# Designing an antibody against a pyridoxamine 5'-phosphate oxidase family protein

The antibody covers a surface centred on a helix, where a hydrophobic patch lies beside an arginine and several glutamates. This surface belongs to a pyridoxamine 5'-phosphate oxidase family protein from Actinomycetes.

Target sequence: MQDERLTVIDPDECASLLRGSHLGRIALTDGDLPMILPVNFVVDDGDVVFRTSSGSLLAAAVAREPMAFEIDGIEARTRTGWSVLVRGHAQEVTDPAEVVRLEELELVPWAPGDRPHYIRVSAAQTSGRRITVPPVPSEYWG

Starting antibody Fv: VH: EVQLVESGGGLVQPGGSLRLSCAASGYTFTNYAHHWVRQAPGKGLEWVARVIPNRGRESYNQKFKGRFTLSVDNSKNTAYLQMNSLRAEDTAVYYCARHNLFWWGQGTLVTVSS VL: DIQMTQSPSSLSASVGDRVTITCRSSQSALGSSGYNMLHWYQQKPGKAPKLLIYTASNLQSGVPSRFSGSGSGTDFTLTISSLQPEDFATYFCSQSSSLGATFGQGTKVEIK

A model of the two together, with the target as the first chain:
């Protein structure tokens, strides 16, 4: 028995979905508990880049800790959707030339507040899943 | 090698239109903002517009808004500047430049004259 | 509107001279990233501008070390420690922001 509704998204489509999105969720360990935060992001050569203030995200990036990043799209009416997960290690972008380049690519935080630090998650693993509608049987066509 | 090559300049009458192209090669086009900057003969540099290819986001010097339109074709790694209702004072060399004006093309001359 | 004023507008100098050009902005160049978004360019006759200094003080790759930049906020300086024959050109500063870019009027450095 196969569940044809659940499929794996190939790497090129995962990359395309990432490039077409601008809001995702970053996950990290904060102390001994997990934390998930929404972030505006860009994709830069397959990596995820976002901005943050001082705090747990910056501390984790300075320590080069692992992070996960997720985007999804859902159609509730048809109960279909997709998700893309990026897993990798964080680091702060400190090269002035790179910060200036990334700033011009418009990481515009939707939430108010100063977020001067740029964090890169180097994509060690990228995976995606899709749930589709079942095929419509051909006898429905008149 | 990073290259930005402008084309489409030439002589045009007042009130006319011209479309400039900036063909990019040697880098991932969508990783960078692209700009148009102009320089009238014997004058300084004047920023015209900027596009962010992946986001489709455009910004204009208000002096030119309504007359000049910037666009991109990501499949051709090319940025365009459509210039309408041209005037004699639009005579200049038009440069294409990459991100924060860090890399420049050679320029293309636009002459608006009767 | 950001206004950028360079000083002087022109100067005459000899090979070996120390040259200082200033750029003053009507608004702080400090970006949200903490870098001053102030850049310096060299332009020779008939050629496109070439980046020398970015973010006030960082030397672009391939630019000779006799060029240096300093300043913060609204006041910035380009220095050529010992002018060479190939340095006779016009120099521009620019300030970038989310609203676009603004250039100073330029400083022409001529041979005496």

Every structure and outcome here is a computed prediction, untested by experiment. Antibody residues are marked HC (heavy chain) or LC (light chain), unmarked residues are the target's, and numbering is sequential along each chain. Each trial modifies the reference, the best design so far.

1. Q: What do HC Y32L and LC S33D, in CDR-H1 and CDR-L1, do?
A: The predicted effect is strongly negative. In the reference, HC Y32 rests against R101 and LC S33 hydrogen bonds to E103. The variant cannot be placed reliably, so its contacts are unknown, though an aspartate beside E103 would plausibly be repelled.

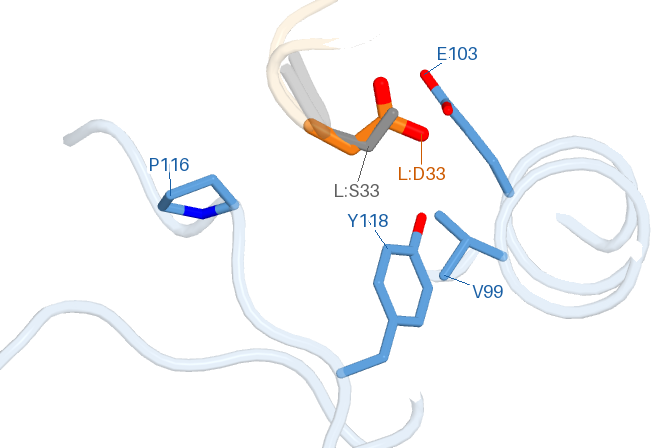
LC S33D is overlaid on the reference pose near V99, E103, P116 and Y118, with the old side chain gray, the new one orange and target residues blue. These views use one predicted model apiece and draw its polar contacts as dashes; the text goes by what most predictions agree on, which may be fewer bonds.

2. Q: How do HC H99N and LC S98P, in the CDR3 loops, fare?
A: The modelled interaction gets stronger, and both enter the reference. HC N99 lies against R101 as the histidine did, LC position 98 has no stable contact before or after, and HC N100 loses its packing against V100. These contacts do not explain the gain.

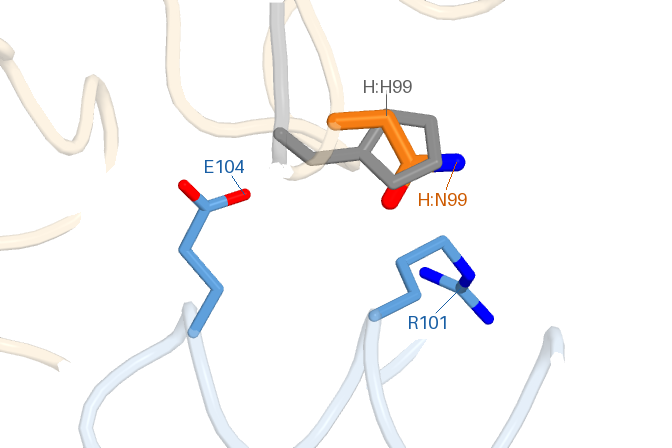
HC H99N is shown with R101 and E104.

3. Q: What follows from HC I52V in CDR-H2 and LC Y54T in the framework?
A: The predicted effect is negative, so the reference stands. HC V52 keeps L105 but loses E106, while LC T54 keeps A97 but loses P96. The smaller side chains may cover the helix too thinly, despite contacts gained elsewhere.

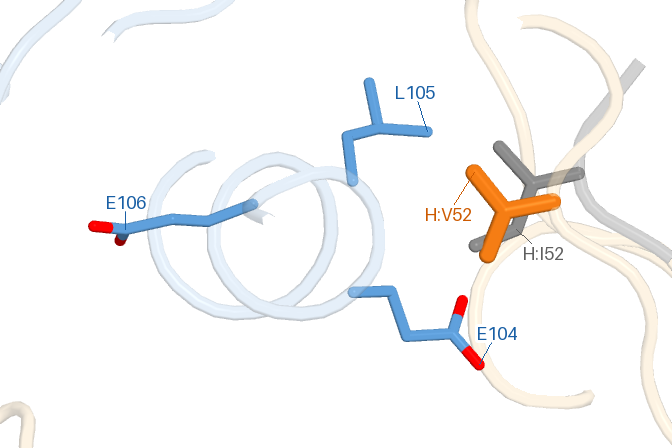
HC I52V is shown with E104, L105 and E106.

4. Q: What happens with HC R57M in CDR-H2 and LC S33K?
A: The modelled interaction weakens, and neither is kept. HC R57 forms a salt bridge with E106, whereas methionine finds no lasting partner. LC K33 gives up the serine's hydrogen bond to E103 and brings a positive charge close to R51, probably an unfavorable pairing.

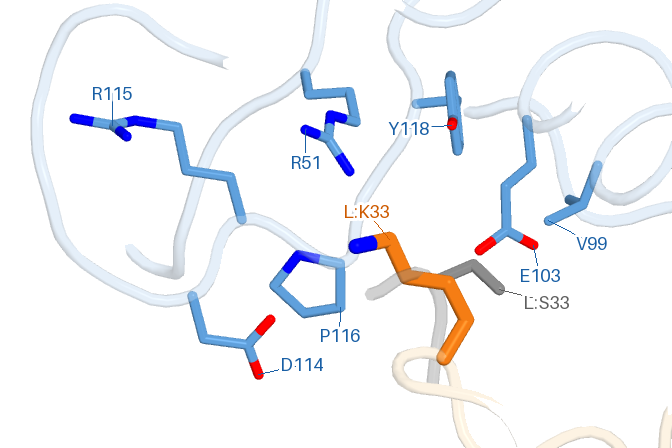
LC S33K is shown with nearby residues including R51, E103, P116 and Y118.

5. Q: What about HC R50P in CDR-H2 with HC N100T in CDR-H3?
A: The pair has a negative predicted effect and is dropped. Proline loses the arginine's contact with E104. HC T100 still hydrogen bonds to E104 but lacks the asparagine's bond to the V100 backbone. Either loss could matter.

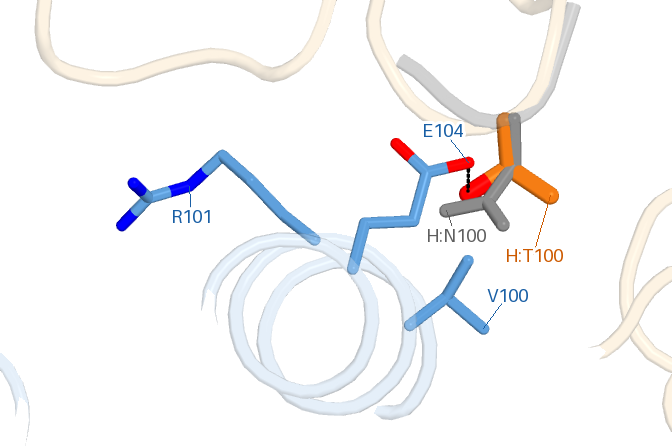
HC N100T is shown with V100, R101 and E104.

6. Q: How does the design respond to HC A33H in CDR-H1 and HC N54Y in CDR-H2?
A: The modelled interaction gets much weaker, and the reference stays. The positions still touch E104 and R19 respectively, but HC N31 loses its backbone bond to R101, HC R50 leaves E104, and HC I52 leaves L105. The larger rings may displace their neighbours.

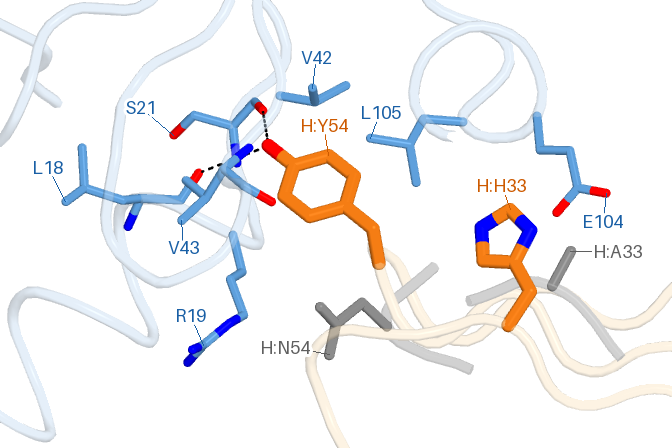
HC N54Y and HC A33H are shown with residues including R19, V43, E104 and L105.

7. Q: What comes of HC N31H in CDR-H1 with HC N99W?
A: The predicted effect is negative, and both are discarded. HC H31 touches D45 without the asparagine's hydrogen bond. HC W99 keeps R101 and reaches A97, but neighbouring HC N100 loses its bond to the V100 backbone. The added contact apparently fails to repay these losses.

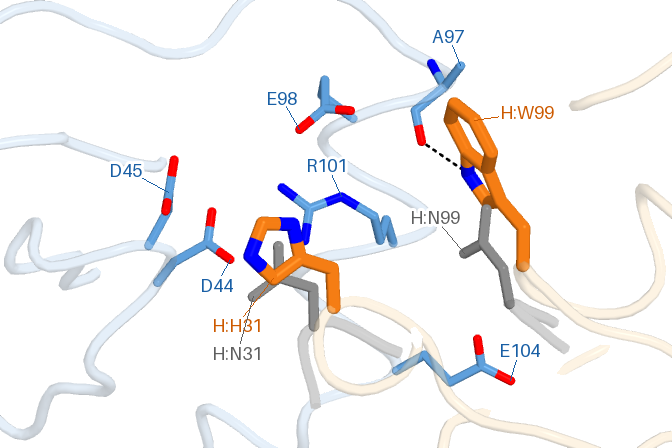
HC N31H and HC N99W are shown with residues including D45, A97 and R101.

8. Q: What do LC S32A in CDR-L1 and LC Y54W do?
A: The predicted effect is positive, making this the reference. LC A32 gives up the serine's hydrogen bonds to R51 and E103, but its backbone and that of LC S33 now bond to E103. LC W54 retains P96 and A97 and extends to V100. Wider hydrophobic cover may help, though neither substitution is tested alone.

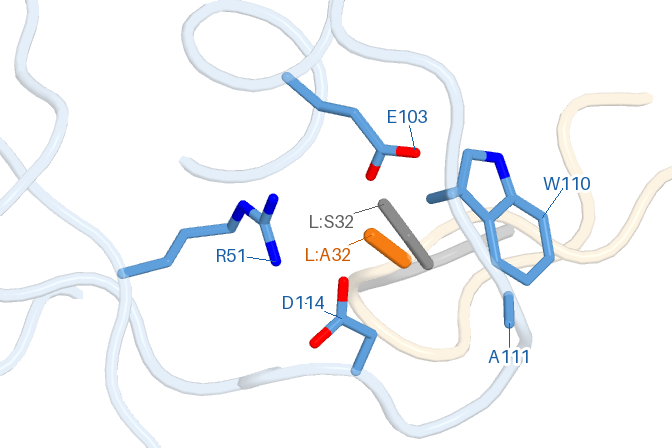
LC S32A is shown with R51, E103, W110, A111 and D114.

9. Q: How do HC N31T and LC A32N fare?
A: The modelled interaction strengthens, and both are carried forward. HC T31 keeps its backbone bond to R101 and adds packing there. LC N32 preserves the alanine's backbone bond to E103, touches R51 and W110, and hydrogen bonds to the backbone of P109 and A111. LC M37, LC S97 and LC P98 also meet W110, suggesting that the amide helps secure this target loop.

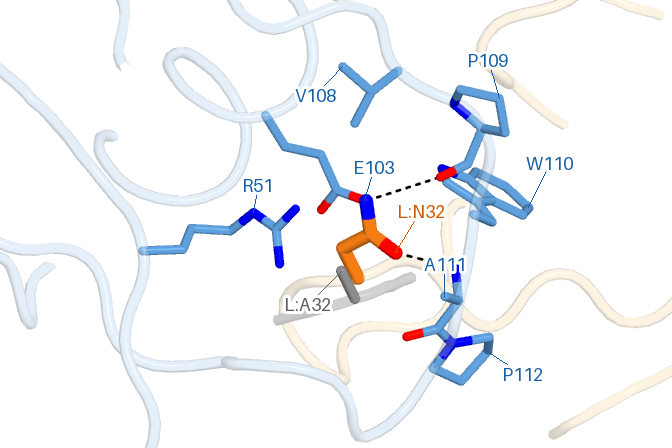
LC A32N is shown with residues including R51, E103, P109, W110 and A111.

10. Q: What happens with LC S57N in CDR-L2 and LC Q95R in CDR-L3?
A: A weaker modelled interaction leaves the reference unchanged. LC Q95 only grazes W110, and neither LC S57 nor the new residues engage the target consistently. The cost may be indirect, since LC L30 loses P112, LC N32 its bond to P109, and HC N54 its bond to V43.

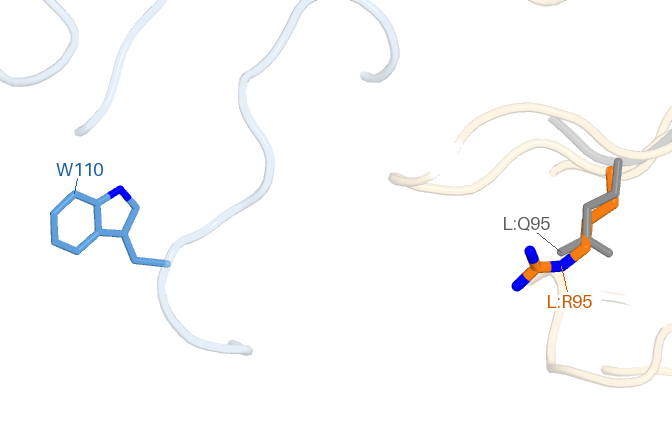
LC Q95R is shown with W110.

11. Q: What follows from HC N54Q and LC P98G?
A: The predicted effect is negative, so neither stays. HC Q54 reproduces the asparagine's contacts with R19 and the V43 backbone. LC P98 by now sits against V108, P109 and W110, and glycine loses all of this nonpolar contact, which seems the likelier cause.

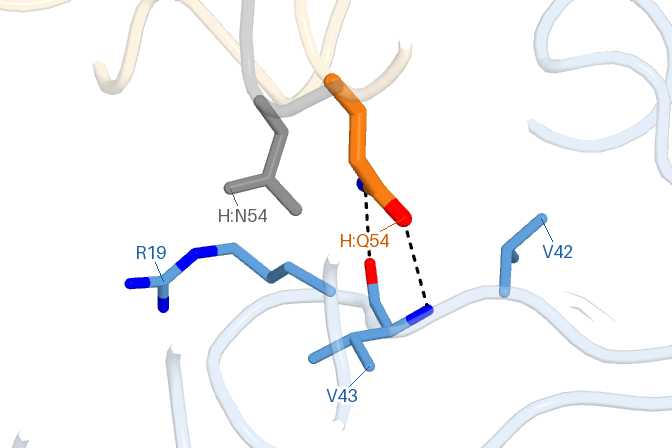
HC N54Q is shown with R19, V42 and V43.

12. Q: What about HC I52Y with LC G31S in CDR-L1?
A: The modelled interaction gets weaker, and the pair is set aside. HC Y52 extends beyond L105 to E104 and E106, and LC S31 bonds to E103, which glycine merely brushes. However, LC L30 loses P112, and LC N32 loses R51 and its bond to P109. Disturbing CDR-L1 may outweigh the gains.

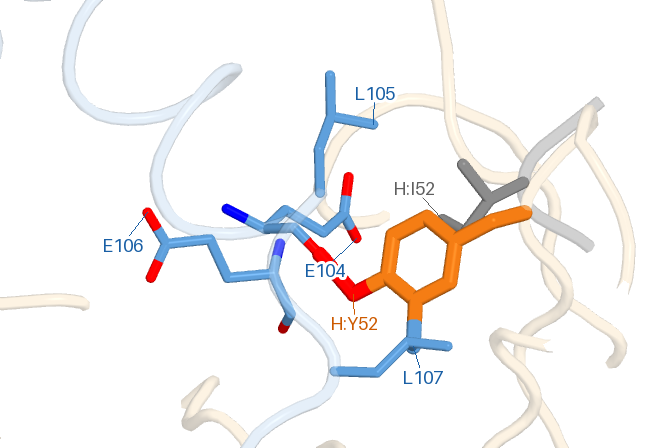
HC I52Y is shown with E104, L105, E106 and L107.

13. Q: What comes of HC I52L with LC Y35F in CDR-L1?
A: The predicted effect is negative, and the reference holds. HC L52 adds E104 and L107 to the L105 contact, while LC F35 covers P96, V99 and V100 as tyrosine does. LC N32 trades its bond to P109 for a backbone bond with G113. The contacts offer no clear explanation.

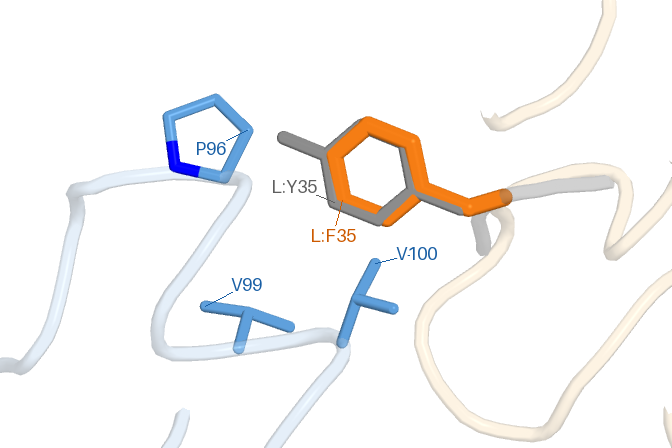
LC Y35F is shown with P96, V99 and V100.

14. Q: What do HC Y32V and LC Y35Q do?
A: They weaken the modelled interaction and are not kept. HC V32 still touches R101, but LC Q35 replaces the ring's packing against P96, V99 and V100 with a bond to the P96 backbone. A polar side chain probably suits this patch less well. HC R50 also loses its salt bridge with E104.

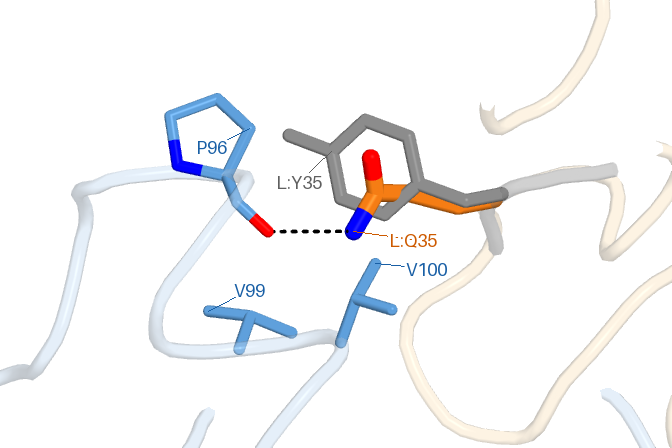
LC Y35Q is shown with P96, V99 and V100.

The best design is the one from trial 9, with a modelled interaction far stronger than the start's. It carries HC N31T, HC H99N, LC S32N, LC Y54W and LC S98P.

Final sequence: VH: EVQLVESGGGLVQPGGSLRLSCAASGYTFTTYAHHWVRQAPGKGLEWVARVIPNRGRESYNQKFKGRFTLSVDNSKNTAYLQMNSLRAEDTAVYYCARNNLFWWGQGTLVTVSS VL: DIQMTQSPSSLSASVGDRVTITCRSSQSALGNSGYNMLHWYQQKPGKAPKLLIWTASNLQSGVPSRFSGSGSGTDFTLTISSLQPEDFATYFCSQSSPLGATFGQGTKVEIK

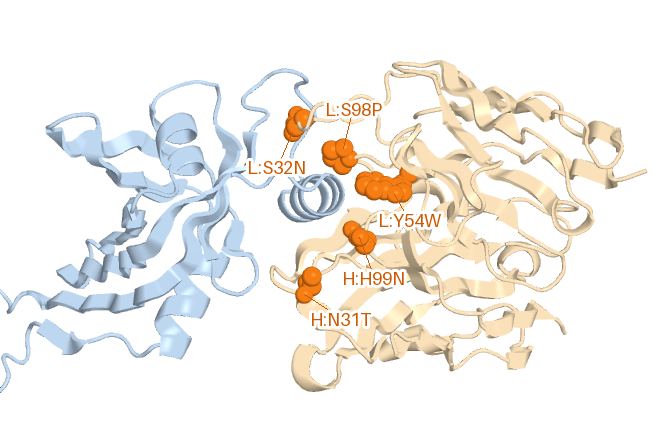
The final complex has the target in pale blue, the antibody in pale orange and side chains that differ from the start as orange spheres.

The predictions favor a binder that holds both the helix and the following loop. On the helix, they favor aromatic LC Y35 and LC W54 over the hydrophobic patch from P96 to V100, with HC T31, HC Y32 and HC N99 around R101. The glutamates take polar partners: LC S33 for E103, and HC H35, HC N100 and positively charged HC R50 for E104. HC I52 covers L105. On the loop, they favor an amide at LC position 32 for backbone hydrogen bonds, and LC P98 against V108, P109 and W110.

They disfavor either charge at LC position 33, bulky rings at HC positions 33, 54 and 99, replacing HC I52, and removing HC R50 or HC R57. Because every substitution is tested in a pair, these preferences for single positions remain inferences.